Target, the Gll3226 protein from Actinomycetes (possibly one domain of it): MSERNKAAARTVFSVWNTGDLGRLDEIIAPDAVHHDPYDPHGGEGLAGLKKAIESSRRLYPDLDIRVEDQIAEGDRVATRWVAAMTRDGTLRSVAGITIDRFEAGKIVEAWRSMDMLGLVRAEGADRRRTDA

Starting nanobody (VHH): QVQLVETGGGLVQPGGSLRLSCTASGFTFSDFHMNWVRQAPGKGLEWLSSITLFTGRTTYADSVKGRFTISRDNAKNTLYLQMNSLQPDDTAVYFCARGPALGTVEGLDYWGQGTQVTVSS

This is the structural model for those sequences.
């Protein structure tokens, strides 16, 4: 059970990377609740998540998310992840954790927490451009 | 020292295939987007393809989409370019180039000396 739930959670991140939204139909309940303070579609279930993924991929064409770690207890999976994307001309990263709650093999509720400092600042006083 | 060394170039007939390799050393390969760029005789540089640092998302220039495939093996510090259906217009020096890394601006900050690909009957 926990290994199946961990794999389902990883599939969500794979969809963020690929855009293959149809894969979510088997793993996220249509009325799932998404607690993400930076997502205006969090109360709109599976359809809302699809909109969020589409919007993010359009805004950040190089968006690339790596799963770092997973733990599971009961009907919950915690996934630690890092996302890379180019924002304002700089490749930035955001680290975060998502907790997914499962019922009958589908995600019914999720909580996302992430460190936004990586998206707000860049460091690198001596960066070079190498167009040659 | 940062080093990028391209191999696998050579002479090939039109319609043929080649696989280029780029071996990286002197930096943490997995921290960088990686890129292929080429320069035809007497021409400017042409970006061909990029692959992202975490999961390897790929992008391609229209001129090579469908014919070329970029890939990377972070365990071997190696970048690859599989080139199929080669035509005379693909004749060029092919360069592997790194960049960006996390926290750096867009662009390519280091690249190899290149490998010659010649497509000719």
């Amino acid at each position: 059970m926990s290994e199946r739930n961990k794999a389902a959670a990883r599939t969500v991140f794979s969809v963020w990377n690929t855009g293959d939204l149809g894969r979510l139909d088997e793993i996220i309940a249509p009325d799932a609740v998404h607690h993400d303070p930076y997502d205006p579609h969090g109360g709109e279930g599976l359809a809302g998540l699809k909109k969020a993924i589409e919007s993010s991929r359009r805004l950040y064409p190089d968006l690339d998310i790596r799963v770092e770690d997973q733990i599971a207890e009961g009907d919950r999976v915690a996934t630690r992840w890092v996302a890379a994307m180019t924002r304002d001309g700089t490749l930035r990263s955001v680290a975060g954790i998502t907790i997914d709650r499962f019922e009958a093999g589908k995600i019914v509720e999720a909580w996302r927490s992430m460190d936004m400092l990586g998206l707000v600042r860049a460091e690198g006083a001596d960066r070079r451009r190498t167009d040659a | 020292q940062v080093q990028l060394v391209e191999t696998g170039g050579g002479l090939v007939q039109p319609g043929g295939s080649l696989r280029l390799s780029c071996t990286a050393s002197g930096f943490t390969f997995s921290d960088f987007h990686m890129n292929w760029v080429r320069q035809a005789p007497g021409k400017g540089l042409e970006w061909l393809s990029s692959i992202t640092l975490f999961t390897g998302r790929t992008t391609y220039a229209d001129s090579v989409k469908g014919r070329f495939t970029i890939s990377r093996d972070n365990a071997k510090n190696t970048l690859y370019l599989q080139m199929n259906s080669l035509q005379p217009d693909d004749t060029a020096v092919y360069f592997c180039a790194r960049g960006p890394a996390l926290g750096t601006v867009e662009g390519l900050d280091y690249w190899g000396q290149g490998t010659q690909v010649t497509v000719s009957s």

The site spans target strands carrying Asp64, Arg66, Val82, Ala84, Thr86 and Leu91, their neighbouring loops, and the helical residues Asn17 and Arg57. The binder's CDR2 gathers around target Asp64, CDR1 reaches Asp62 and Leu91, and CDR3 pairs its backbone with Gly89 and Leu91. Numbering runs sequentially along each chain, not by an antibody scheme. All structures and binding outcomes here are computed predictions, not measurements.

The first candidate is F54H, in CDR2. Binder Phe54 lies against target Asp64, Arg66, Val82 and Ala84, and its backbone hydrogen-bonds to Asp64. The mutation is predicted to leave the binder far less able to bind the target. No reliable bound arrangement emerges, perhaps because the smaller, more polar imidazole covers this partly nonpolar patch poorly. The starting design remains the incumbent, the best design so far.

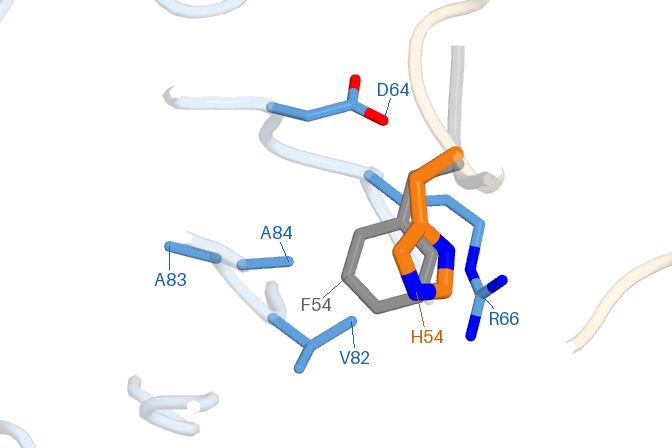
F54H overlaid on the incumbent's pose, with the old side chain gray, the new one orange, and target Asp64, Arg66, Val82, Ala83 and Ala84 blue. Each close-up shows one of several predicted models, with close polar atoms joined by dashes; a bond that most other predictions lack is treated as absent in the text.

G56Y adds a ring to CDR2 where binder Gly56 only grazes target Asp64. Compared with the incumbent, this candidate shows essentially no change in predicted affinity and is not kept. Tyrosine also just grazes Asp64, suggesting that it points away from the interface. Elsewhere, binder His33 loses its hydrogen bond to target Asp62, and binder Glu106 its contact with target Thr86, at no evident cost.

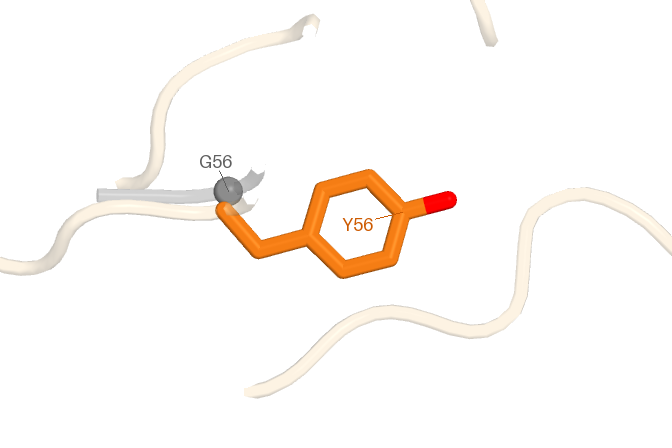
G56Y, with no target residue close enough to draw.

F32Y adds a hydroxyl to binder Phe32, a CDR1 residue without lasting target contact. Predicted binding persists about unchanged, and the incumbent stays. Tyrosine does not engage the target either, so the hydroxyl presumably finds no partner there.

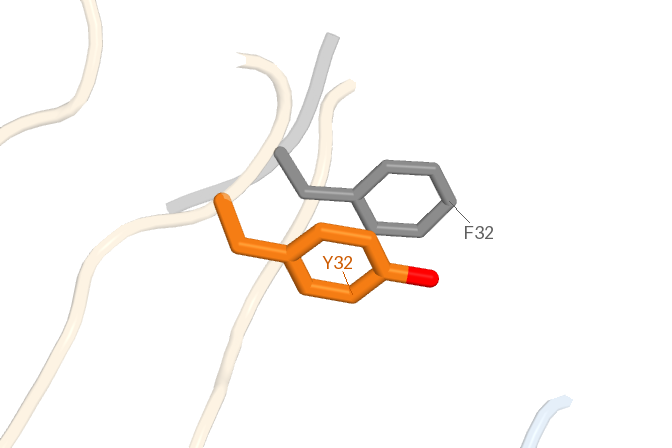
F32Y, with no target residue within drawing range.

L108E places an acid in CDR3, where binder Leu108 has no consistent contact with the target. This variant is expected to be far less able to bind and is dropped. Its placement on the target becomes uncertain, which direct contacts do not explain. Leucine may support the loop's shape through hydrophobic packing within the nanobody.

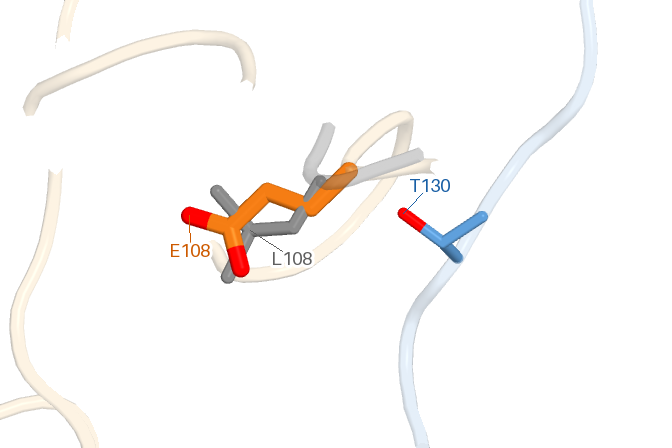
L108E overlaid on the incumbent's pose, near target Thr130.

H33N changes binder His33 in CDR1, which hydrogen-bonds to target Asp62 and rests against Leu91. Relative to the incumbent, computed affinity is about the same, and histidine stays. Asparagine lacks the hydrogen bond and only brushes Leu91, so these histidine contacts appear dispensable in this design.

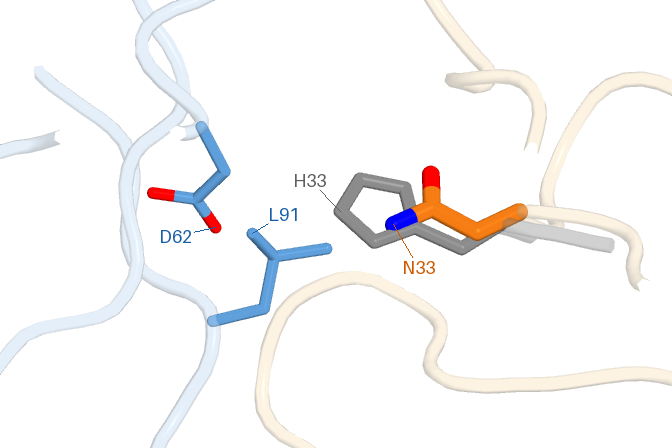
H33N beside target Asp62 and Leu91.

F54Q puts a flexible amide in place of the binder ring that covers target Val82 and Ala84. Predicted binding deteriorates sharply, and the candidate is discarded. No dependable pose is found. Glutamine can hydrogen-bond, but probably cannot replace a broad nonpolar face.

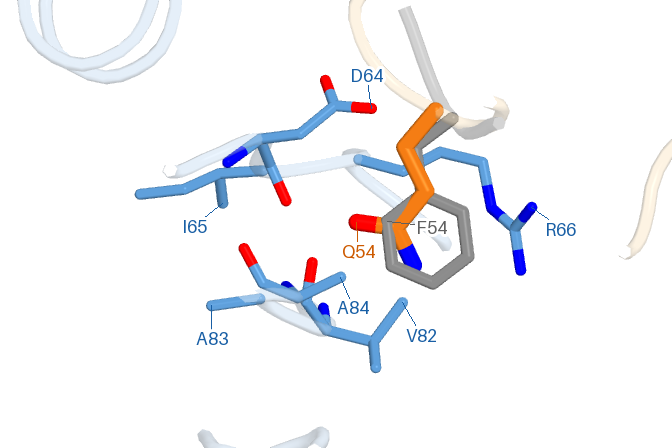
F54Q overlaid on the incumbent's pose, with target Asp64 to Arg66 and Val82 to Ala84.

G56H returns to binder Gly56, at the fringe of target Asp64. The mutation is predicted to leave the binder about as able to bind as before, and is not adopted. Histidine makes the same glancing contact, and the bond from binder His33 to target Asp62 again disappears. With both rings tolerated, position 56 seems to offer room but little to grip.

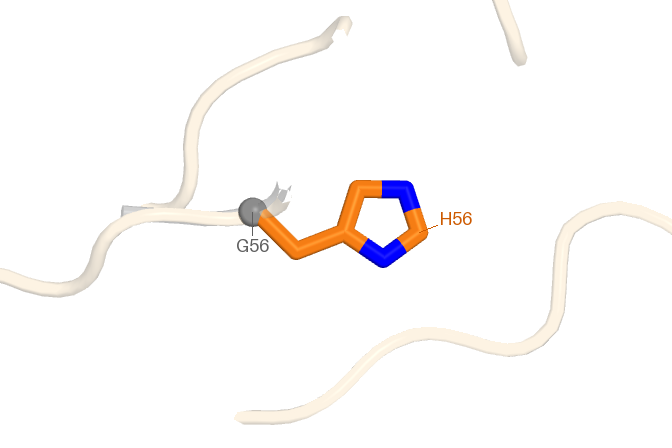
G56H, with no target residue near enough to show.

Y110F removes the hydroxyl from binder Tyr110, a CDR3 residue with no stable target contact. Against the incumbent, this candidate shows no real change in modelled affinity, so tyrosine stays. Phenylalanine likewise stays clear of the target, and the hydroxyl seems unimportant to binding.

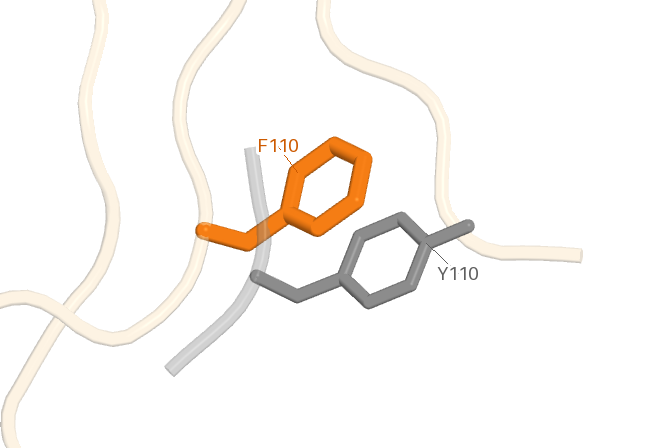
Y110F, with no target residue close enough to appear.

L108D puts a short acid in place of binder Leu108, which has no steady hold on the target. Binding is predicted to deteriorate greatly, and leucine is retained. As with glutamate, the complex cannot be placed with confidence. Both results fit an indirect role for leucine, with a carboxylate perhaps unsettling the packing that positions CDR3.

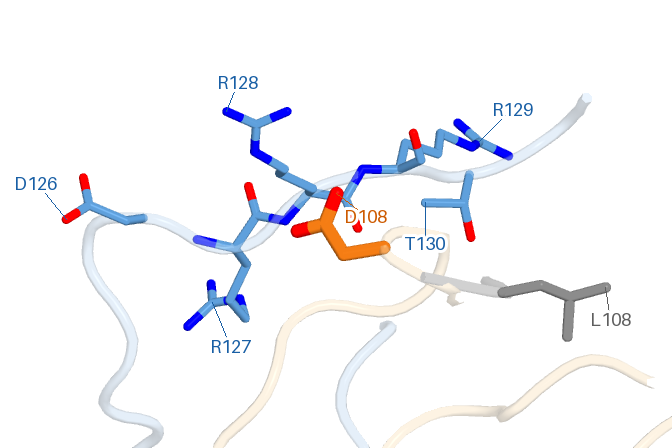
L108D overlaid on the incumbent's pose, near target Asp126 to Thr130.

F54N substitutes a small amide for binder Phe54, whose contacts run from target Asp64 and Arg66 across to Val82 and Ala84. The variant is expected to be much less able to bind and is set aside. Again there is no trustworthy pose. Histidine, glutamine and asparagine could all supply the backbone hydrogen bond, so the missing ingredient is likely the large hydrophobic side chain.

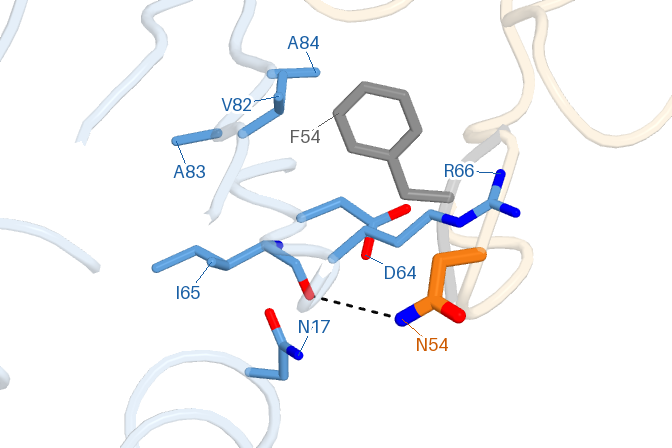
F54N with target Asn17, Asp64 to Arg66 and Val82 to Ala84.

E106K reverses a charge in CDR3. Binder Glu106 sits against target Thr86 and Gly89 and shares a main-chain hydrogen bond with Gly89. Compared with the incumbent, the candidate shows a loss of predicted affinity and is rejected. Lysine keeps the hydrogen bond but gives up the packing on both residues. That loss may account for the result, though the positive charge could also contribute.

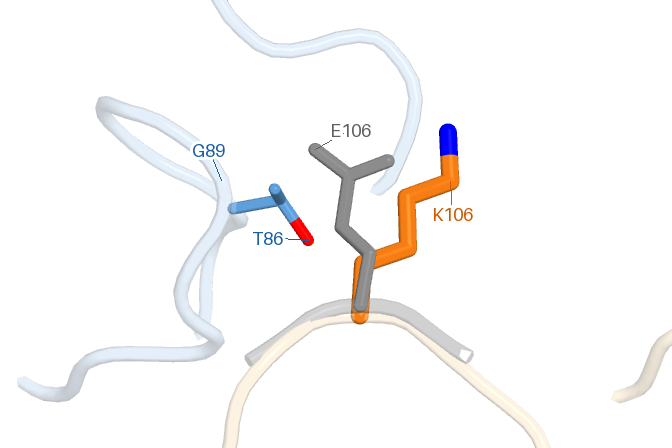
E106K beside target Thr86 and Gly89.

T104E introduces an acid at binder Thr104 in CDR3, whose backbone hydrogen-bonds to that of target Leu91. Predicted binding improves, and this candidate becomes the incumbent. Glutamate keeps the same bond and adds no steady contact, so the contacts do not explain the gain. Longer-range attraction to nearby target Arg127 and Arg129 is one possibility.

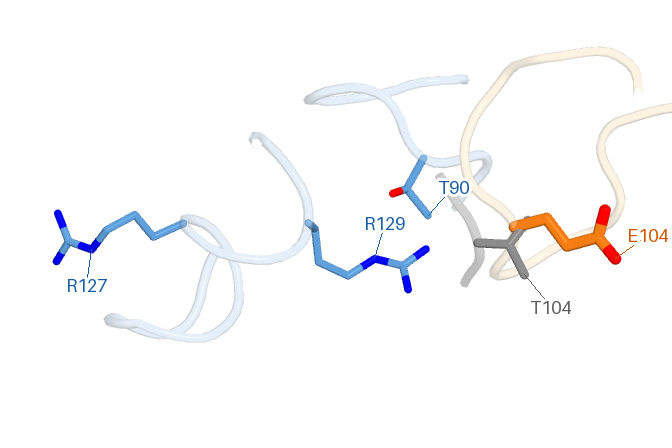
T104E with target Thr90, Arg127 and Arg129.

T55S, made on the T104E background, removes a methyl group in CDR2. Binder Thr55 presses against target Asp64 and hydrogen-bonds to it through both backbone and side chain. The variant is predicted to be about equally able to bind and is not carried forward. Serine preserves both bonds while trading packing on Asp64 for target Asn17, and binder Phe54 gains contact with target Ile65. The shared hydroxyl probably makes the two residues interchangeable here.

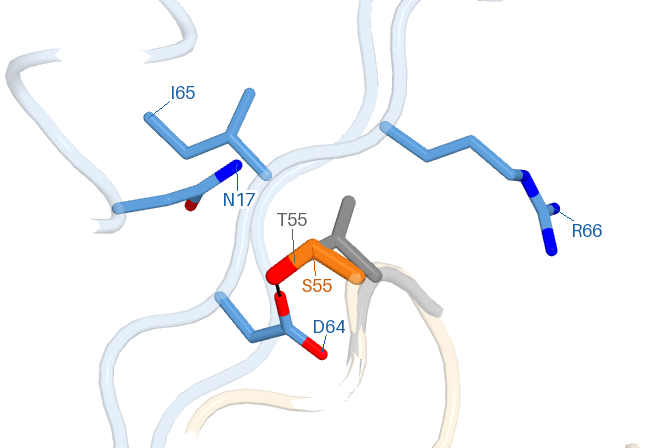
T55S with target Asn17, Asp64, Ile65 and Arg66.

L53A shortens binder Leu53 in CDR2, which only skims target Asp64, Ala84 and Leu91. Relative to the incumbent, the candidate shows a large gain in predicted affinity and takes its place, retaining T104E. Alanine keeps just a light touch on Asp64, and the binder shifts on the target. Binder Phe32 now meets target Leu91, while binder His33 settles against target Asp62 and hydrogen-bonds to its backbone instead of its side chain. Binder Pro100 and Leu102 leave Leu91. Leucine's bulk may have been blocking a better fit while contributing little itself.

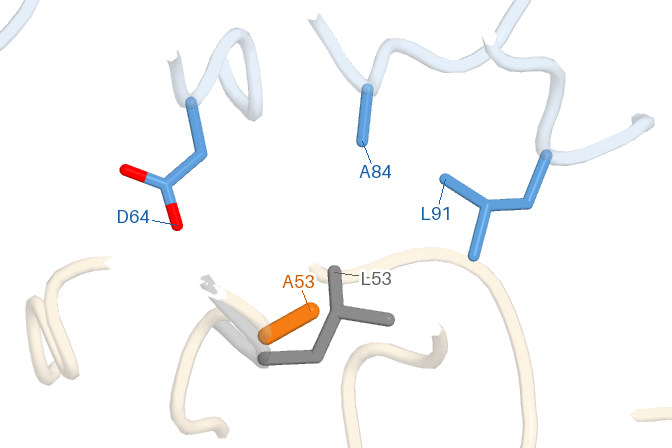
L53A with target Asp64, Ala84 and Leu91.

T28S, added to T104E and L53A, trims binder Thr28, a CDR1 residue without persistent target contact. Modelled binding holds about level, and threonine stays. Serine makes no steady contact either, consistent with a position outside the interface.

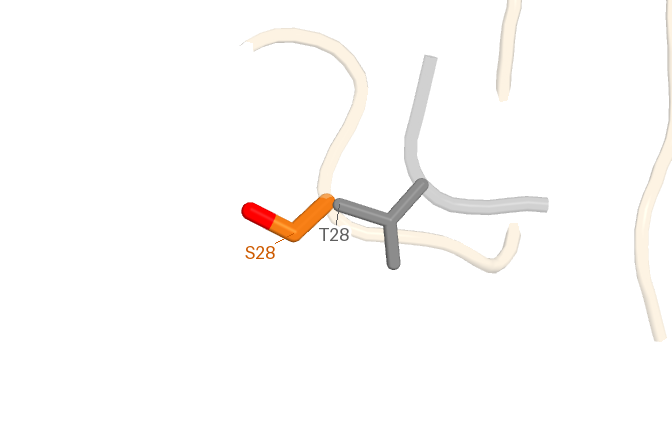
T28S, with no target residue near enough to draw.

The best design overall carries L53A and T104E: QVQLVETGGGLVQPGGSLRLSCTASGFTFSDFHMNWVRQAPGKGLEWLSSITAFTGRTTYADSVKGRFTISRDNAKNTLYLQMNSLQPDDTAVYFCARGPALGEVEGLDYWGQGTQVTVSS

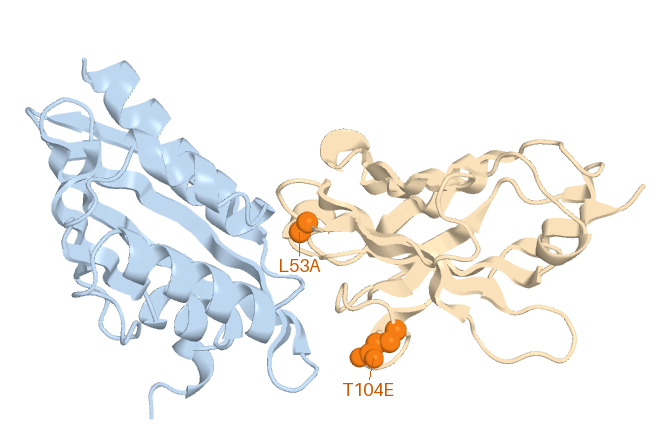
The whole final complex, with the target pale blue, the binder pale orange, and the side chains changed by L53A and T104E as orange spheres.

This design is predicted to bind far better than the start, with moderate confidence in its modelled interface.

The predictions favor a binder anchored through CDR2 around target Asp64. Binder position 54 appears to need a large hydrophobic side chain, with phenylalanine covering target residues 64 to 66 and 82 to 84. The hydroxyls of binder Thr52 and Thr55 hydrogen-bond to Asp64, and serine serves equally at 55. Binder Arg57 forms a salt bridge with Asp64 and bonds to the backbones of target Asn17, Pro61 and Leu63, despite lying near the target's own Arg57. Binder positions 52 and 57 are not mutated here, so their importance rests on contacts alone.

Around this anchor, the predictions favor a small residue, alanine, at binder position 53. In the resulting pose, binder Phe32 and His33 lie on target Leu91, while binder Pro100, Ala101 and Leu102 between them engage target Pro61, Asp62 and Thr86. In the binder's CDR3, glutamate is preferred over threonine at 104 and over lysine at 106. The substitutions tried at binder positions 28, 32, 33, 56 and 110 make little difference, although all but T28S precede the shift in pose. The changes to avoid, by these predictions, are polar replacements at 54, leucine's bulk at 53, lysine at 106 and an acid in place of Leu108.